The target is tRNA (Adenine22-N1)-methyltransferase from Dielma fastidiosa.

Target sequence: MKLSKRLAAIKQFVLKDSILADIGCDHAYLPCACVLDGTCVRAYACDINEGPLQRAMATIKETDTLDRVFPLLCAGLSDCPEEVDCVIISGMGYETIKMILENDFERLPQFKRLILQSNSDVDLLRQWLSDHSFAIVDEDLVHEGHYYQIVVAEPFGGRKLSDDEILFGPLMPQKELFQEYWEYRRHKLSLILDQLAEDHDKYAELTELFQRIDKQLKTSS

Starting minibinder sequence: NDEIEKAMKSFAKLLKELADFDDDFDEVIIDILLAKFKDEYGDDEEKIKEVKEKLEKLMKELKQ

Modelled complex:
Amino acid sequence: MKLSKRLAAIKQFVLKDSILADIGCDHAYLPCACVLDGTCVRAYACDINEGPLQRAMATIKETDTLDRVFPLLCAGLSDCPEEVDCVIISGMGYETIKMILENDFERLPQFKRLILQSNSDVDLLRQWLSDHSFAIVDEDLVHEGHYYQIVVAEPFGGRKLSDDEILFGPLMPQKELFQEYWEYRRHKLSLILDQLAEDHDKYAELTELFQRIDKQLKTSS
Amino acid sequence: NDEIEKAMKSFAKLLKELADFDDDFDEVIIDILLAKFKDEYGDDEEKIKEVKEKLEKLMKELKQ
């Protein structure tokens, strides 16, 4: 089974011999791949909607993994089995990921690892993790049509992140695509600032953001 | 309506250039384009609201 670049990058962080829950599983390519290559003992393909679970069941049947990959109709983590110790939450916006984490907050210390891929507001995700004492133990940056940031978190040992670490990622400056991504962001921001009225209520904020990015790129080059 | 259709044709190219899948500048980009509409076609509140709604829909489609 071939995984997209995004899914392969997420899979690299799945813990060996874990019991996995993939939240918002779509076609369940990730949980099936993790079971087939022996990374996971068993996996749960979770989704709130029946349509994705029908596609998940098709993949599970095609890969002959019915005995190890189980579809679950559930809202986020609410019905996640207690033996699950590794969780993927990916392909969603930050507010949805935050809601999933907060709805079952008391259960989060049971998980050895959370592998998070937010489509939006990754700085707010890092802030939330830092505010709740989660350690960011790894990160990755992947380009496949869009840029995707992966944040790997564990339930204790967290520290307060600096403002720059929240914006850029505490482990991202060492990643292969970091410079390219932030050069892209800086350029796009310059185009916006060239067209934005100087008296717009966001002008000063975006200028400061440009300066922060510019400083970071000079430091990490 | 003709003004709105002309504006949306002109704005589609610029919106495609400025908008992105993981971009959190959407509201600022909409404000830039609405200012351009006002400069060219005037301050009709109903037309501005309609253009804003069409831009928001187009931006959502571009991100899919």

All structures and binding effects described here are predicted by computation, not measured in a laboratory.

The first step is I32W, in the binder's second helix, where Ile32 packs against the target's Ile192, Gln195 and Leu196. Against the starting design, which serves as the parent sequence, I32W likely loses on binding by a wide margin. The complex can no longer be modelled with confidence, so the new contacts are unknown. The indole ring may be too bulky for this spot.

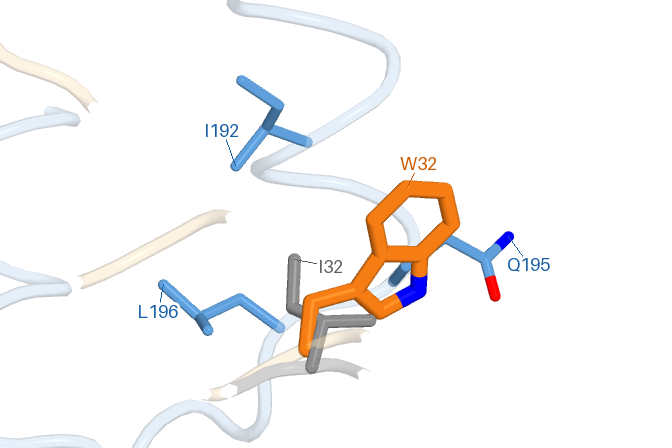
I32W beside the target's Ile192, Gln195 and Leu196, with the old side chain in gray, the new one in orange and target residues in blue. Each close-up shows one of several predicted models, with close polar atoms joined by dashes; the text follows the consensus of the predictions, so the two can differ.

Next comes L18Y+F21M+I32L. Leu18, in the binder's first helix, packs on the target's Leu191 and hydrogen-bonds through its backbone to Lys188. Phe21, in the following loop, lies against the target's Asn119, His146 and Tyr148, while Ile32 sits as before. The predicted effect on binding is strongly unfavorable. The binder shifts: Tyr18 meets Lys188 and Ile192, Met21 reaches only Lys188, and Leu32 keeps isoleucine's partners. The binder's Asp23 and Asp24 also land near the target's Asp121 and Glu205, respectively. Repulsion between these acids may contribute, but no single substitution can be blamed.

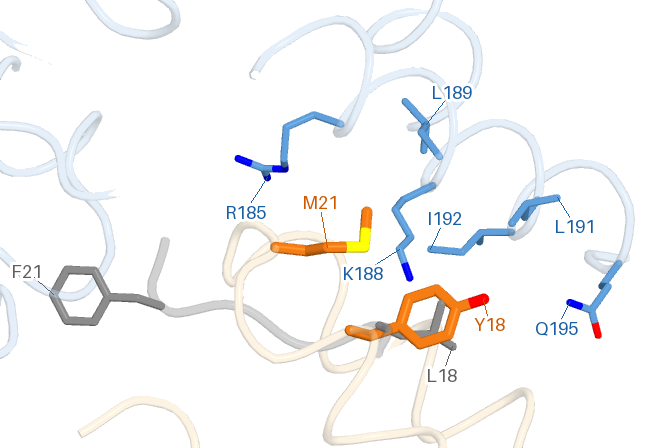
F21M and L18Y, with the old binder overlaid on the new pose, near the target's Lys188, Leu191 and Ile192.

The following step takes L18Y alone, again replacing the leucine that contacts Leu191 and Lys188. For binding to the target, the prediction is unfavorable. Tyr18 rests on Lys188, but both the backbone hydrogen bond and the Leu191 contact disappear. A rigid ring probably fits this helical surface less well than leucine does.

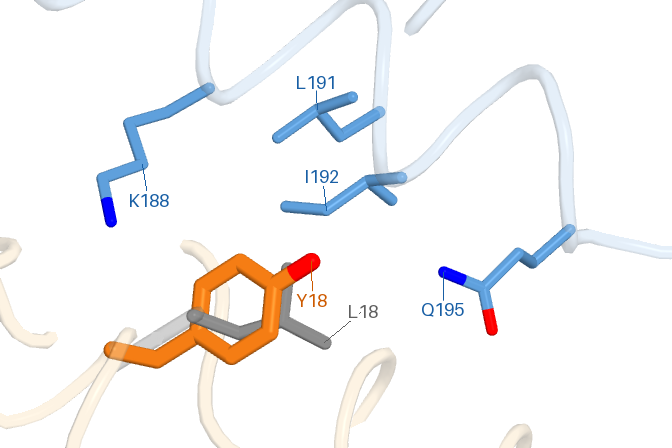
L18Y with the target's Lys188, Leu191, Ile192 and Gln195.

F21Q replaces the loop phenylalanine that touches the target's Asn119, His146 and Tyr148. With F21Q included, the binder is expected to outbind the parent sequence. Gln21 packs on His146 and Tyr147 and hydrogen-bonds to the Tyr147 backbone, while its own backbone bonds to the target's Tyr184. An amide can pair with exposed backbone as a phenyl ring cannot, which plausibly explains the gain. F21Q joins the parent sequence.

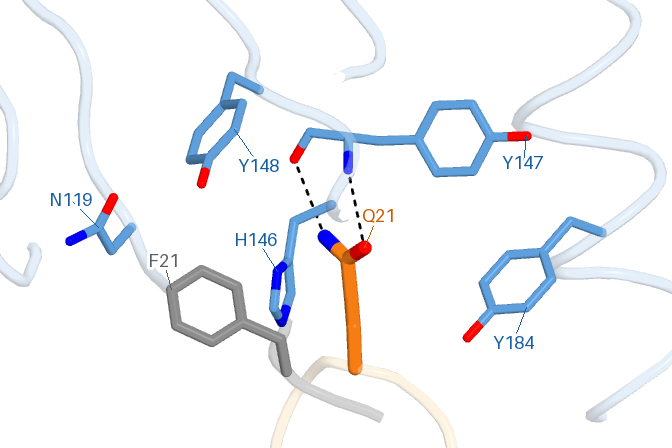
F21Q among the target's Asn119, His146, Tyr147, Tyr148 and Tyr184.

K36T alters the binder's second helix, where Lys36 now hydrogen-bonds to the target's Gln195. Against the parent sequence, K36T likely loses heavily on binding. Thr36 makes no lasting contact, and the binder's Asp20 stops packing on Tyr184 and Lys188. Threonine offers neither lysine's reach nor its charge, and either could matter.

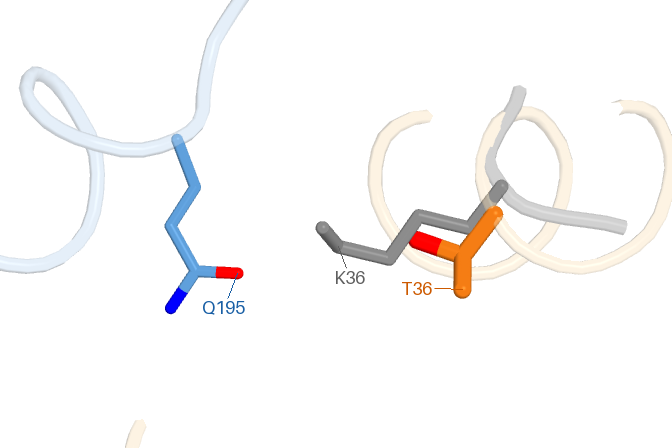
K36T and the target's Gln195.

I32W is tried again, now alongside Gln21, with Ile32 still seated on Ile192, Gln195 and Leu196. The computed call on binding is strongly unfavorable. Trp32 packs on Gln195 and bonds to its backbone, but leaves both hydrophobic partners. The binder's Asp31 also loses its hydrogen bond to the target's His200, and Asp20 loses its packing. One new polar contact apparently cannot repay the lost hydrophobic fit.

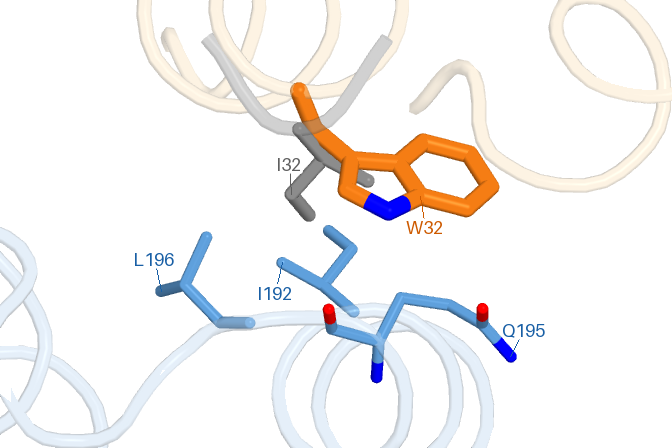
I32W near the target's Ile192, Gln195 and Leu196.

K36E reverses the charge of the lysine that bonds to Gln195. The predicted effect on target binding is highly unfavorable. Glu36 only grazes Gln195, and contacts loosen farther away, including the binder's Gln21 bond to the Tyr147 backbone. Position 36 may help seat the whole binder.

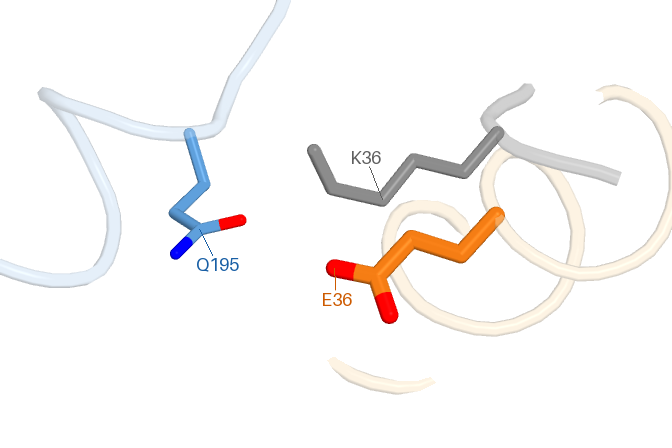
K36E beside the target's Gln195.

K36Y puts an aromatic hydrogen-bond donor in place of that same Gln195-bound lysine. As long as it carries K36Y, the binder is predicted to fall far short of the parent sequence. Yet Tyr36 still bonds to Gln195, and the binder's Asp20 gains a bond to Tyr184, so the contacts do not explain the loss. Lysine's positive charge or flexibility, which all three replacements reduce or remove, may be what counts.

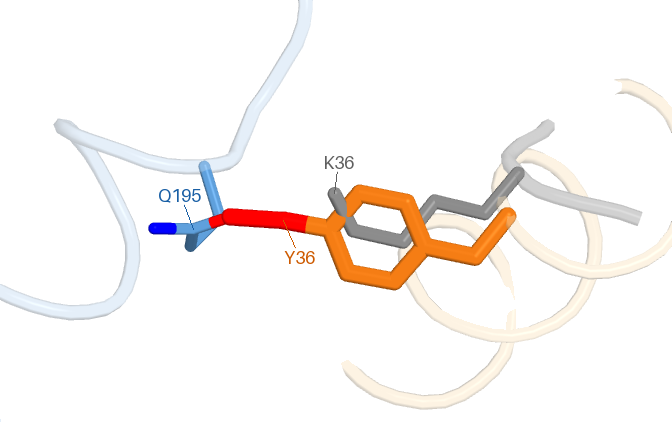
K36Y next to the target's Gln195.

K63R lies in the binder's third helix, where Lys63 has no consistent contact with the target. Against the parent sequence, K63R likely wins on binding. Arg63 makes no lasting contact either. Elsewhere, the binder's Asp20 trades packing on Tyr184 and Lys188 for a hydrogen bond to Tyr184 and packing on Arg185. Any benefit seems indirect, and its cause is unclear. K63R is carried forward.

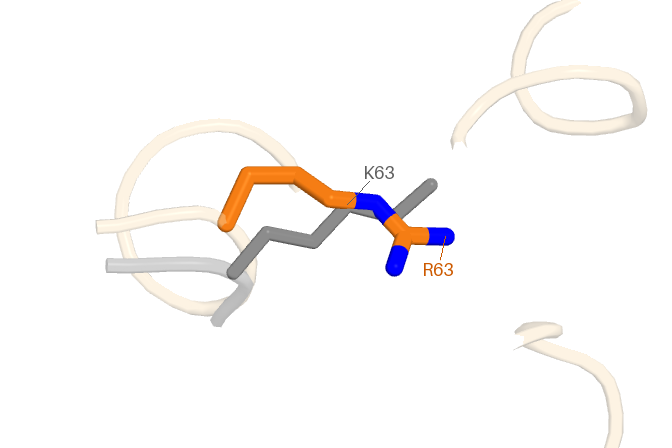
K63R, with no target residue close enough to draw.

E46D shortens a third-helix glutamate that also stays clear of the target. Its predicted effect on binding is neutral. Asp46 keeps the charge and remains outside the interface, which probably explains the tie. The parent sequence retains Glu46.

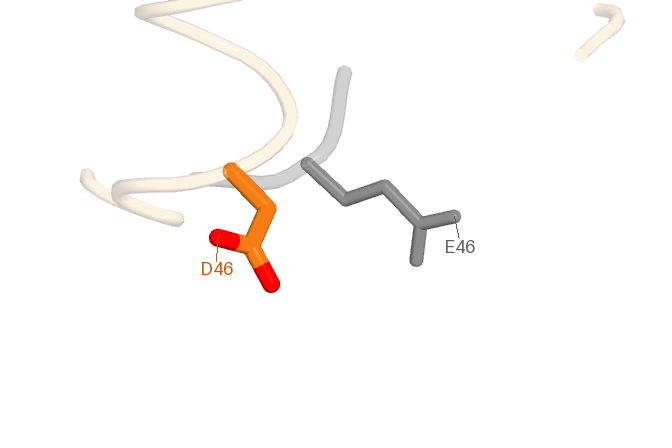
E46D, with no target residue near enough to show.

K16E reverses a charge in the binder's first helix, where Lys16 just brushes the target's Lys188. The prediction for target binding is essentially no effect. Glu16 is equally peripheral, apparently too loosely engaged for opposite charges to help. Lys16 stays.

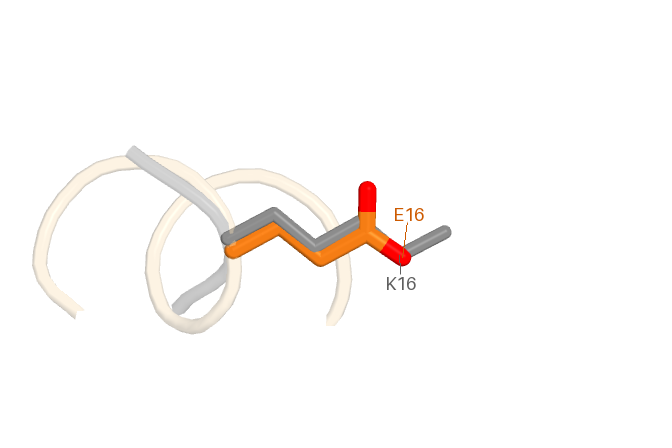
K16E, with no target residue within drawing range.

D20G+D24E+F25H reworks the binder's loop. Asp20 hydrogen-bonds to the target's Tyr184 and forms a salt bridge with Arg185. Asp24 also pairs with Arg185 but sits near the target's acidic Asp121, and Phe25 packs on Leu189, Ile192, Leu206 and Leu209. With these substitutions, the binder is expected to outbind the parent sequence. Gly20 only skims Tyr184 and Lys188, Glu24 keeps the Arg185 salt bridge without the Asp121 neighbor, and His25 retains Leu189 and Ile192. Reduced repulsion or a more pliable loop could outweigh the lost contacts, though the individual contributions cannot be separated. All three enter the parent sequence.

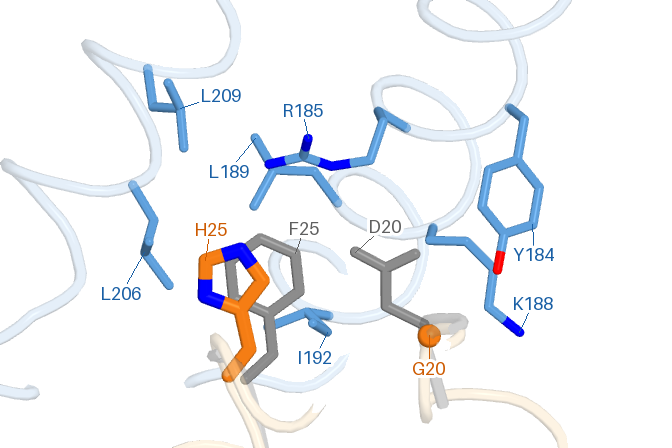
F25H and D20G near the target's Tyr184, Arg185, Leu189, Ile192, Leu206 and Leu209.

L14M changes a first-helix leucine that lightly touches the target's Gln195. Against the parent sequence, L14M likely ties on binding. Met14 is just as marginal, and the binder's Leu18 loses its Gln195 contact at no evident cost. Either hydrophobic side chain seems adequate at this edge, and Leu14 is retained.

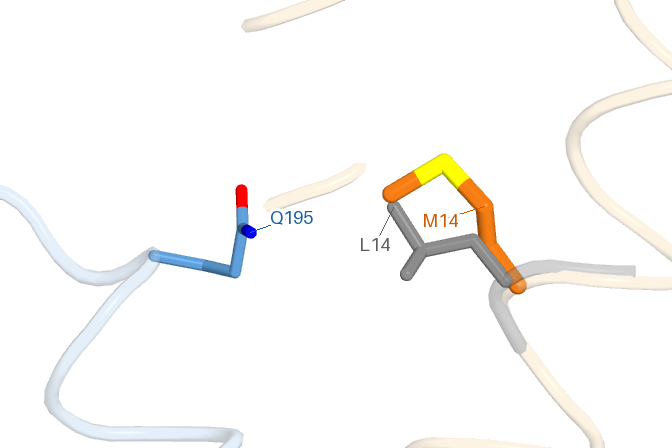
L14M beside the target's Gln195.

Q21F restores phenylalanine where Gln21 packs on His146 and Tyr147 and bonds to the Tyr147 backbone and to Tyr184. The computed call on binding is unfavorable. Phe21 packs on Tyr184 and makes backbone hydrogen bonds to it and His146, but loses Tyr147. The binder's Glu17 gives up a backbone bond to Lys188 while Asp22 gains one, and Arg63 nears that like-charged lysine. The reversal supports the inference that glutamine's amide suits this site.

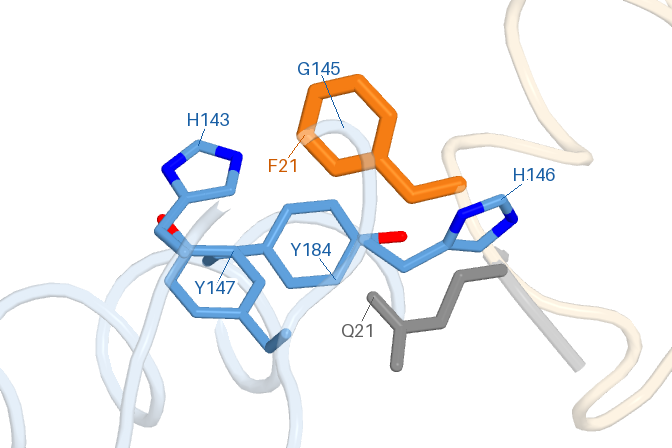
Q21F with the target's His143, Gly145, His146, Tyr147 and Tyr184.

I32P places proline in the second helix, where isoleucine contacts Ile192, Gln195 and Leu196. For binding to the target, the prediction is strongly unfavorable. Pro32 keeps Gln195 and Leu196, but both it and the binder's His25 lose Ile192. New contacts from the binder's Asp22 to Tyr181 and Arg185, and from His25 to Lys202, do not compensate. Proline lacks a backbone hydrogen-bond donor and probably distorts the helix.

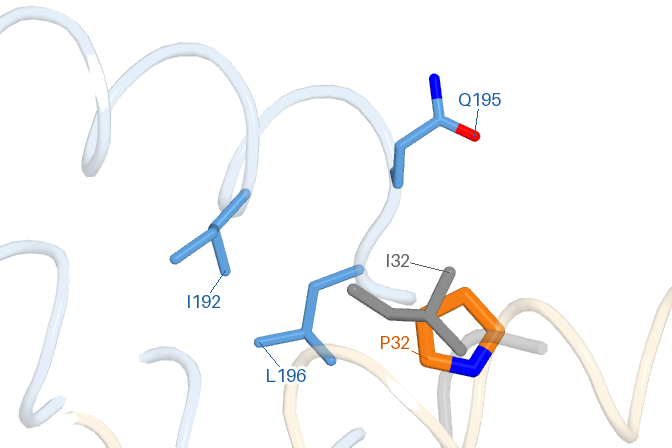
I32P against the target's Ile192, Gln195 and Leu196.

The best design overall carries D20G+F21Q+D24E+F25H+K63R. Its interface is modelled with confidence, and it is predicted to bind far better than the starting design.

Final sequence: NDEIEKAMKSFAKLLKELAGQDDEHDEVIIDILLAKFKDEYGDDEEKIKEVKEKLEKLMKELRQ

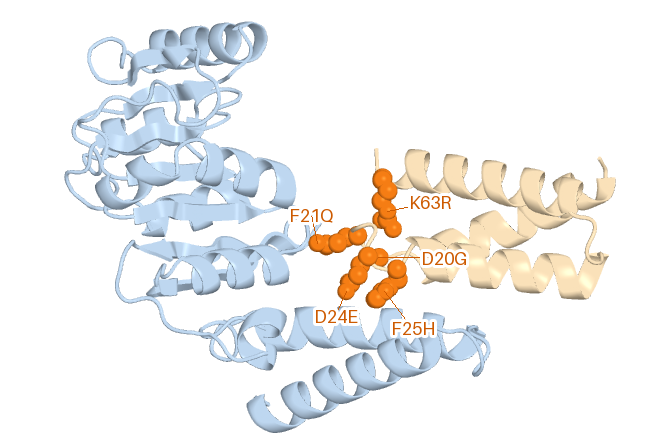
The final complex, with the target in pale blue, the binder in pale orange and side chains that differ from the start as orange spheres.

The predictions favor a binder that covers the target's helical surface around Ile192 and Leu196 with medium-sized aliphatic side chains. Binder residues Leu18 and Ile32 fill this role, accompanied by Val28 and Ile29, which were never varied. Around them, the favored polar contacts are glutamine at binder position 21 for the Tyr147 backbone and lysine at 36 for Gln195, with Asp31 bonding to His200. In the loop, Gly20, Glu24 and His25 are favored as a set, placing an acid at the target's Arg185 and a ring on Leu189 and Ile192. Arginine is preferred at 63 for no clear structural reason, while positions 14, 16 and 46 tolerate the substitutions tried. The predictions argue against tyrosine at 18, phenylalanine at 21, tryptophan or proline at 32, and threonine, glutamate or tyrosine at 36. More tentatively, they favor keeping binder acids away from the target's Asp121 and Glu205.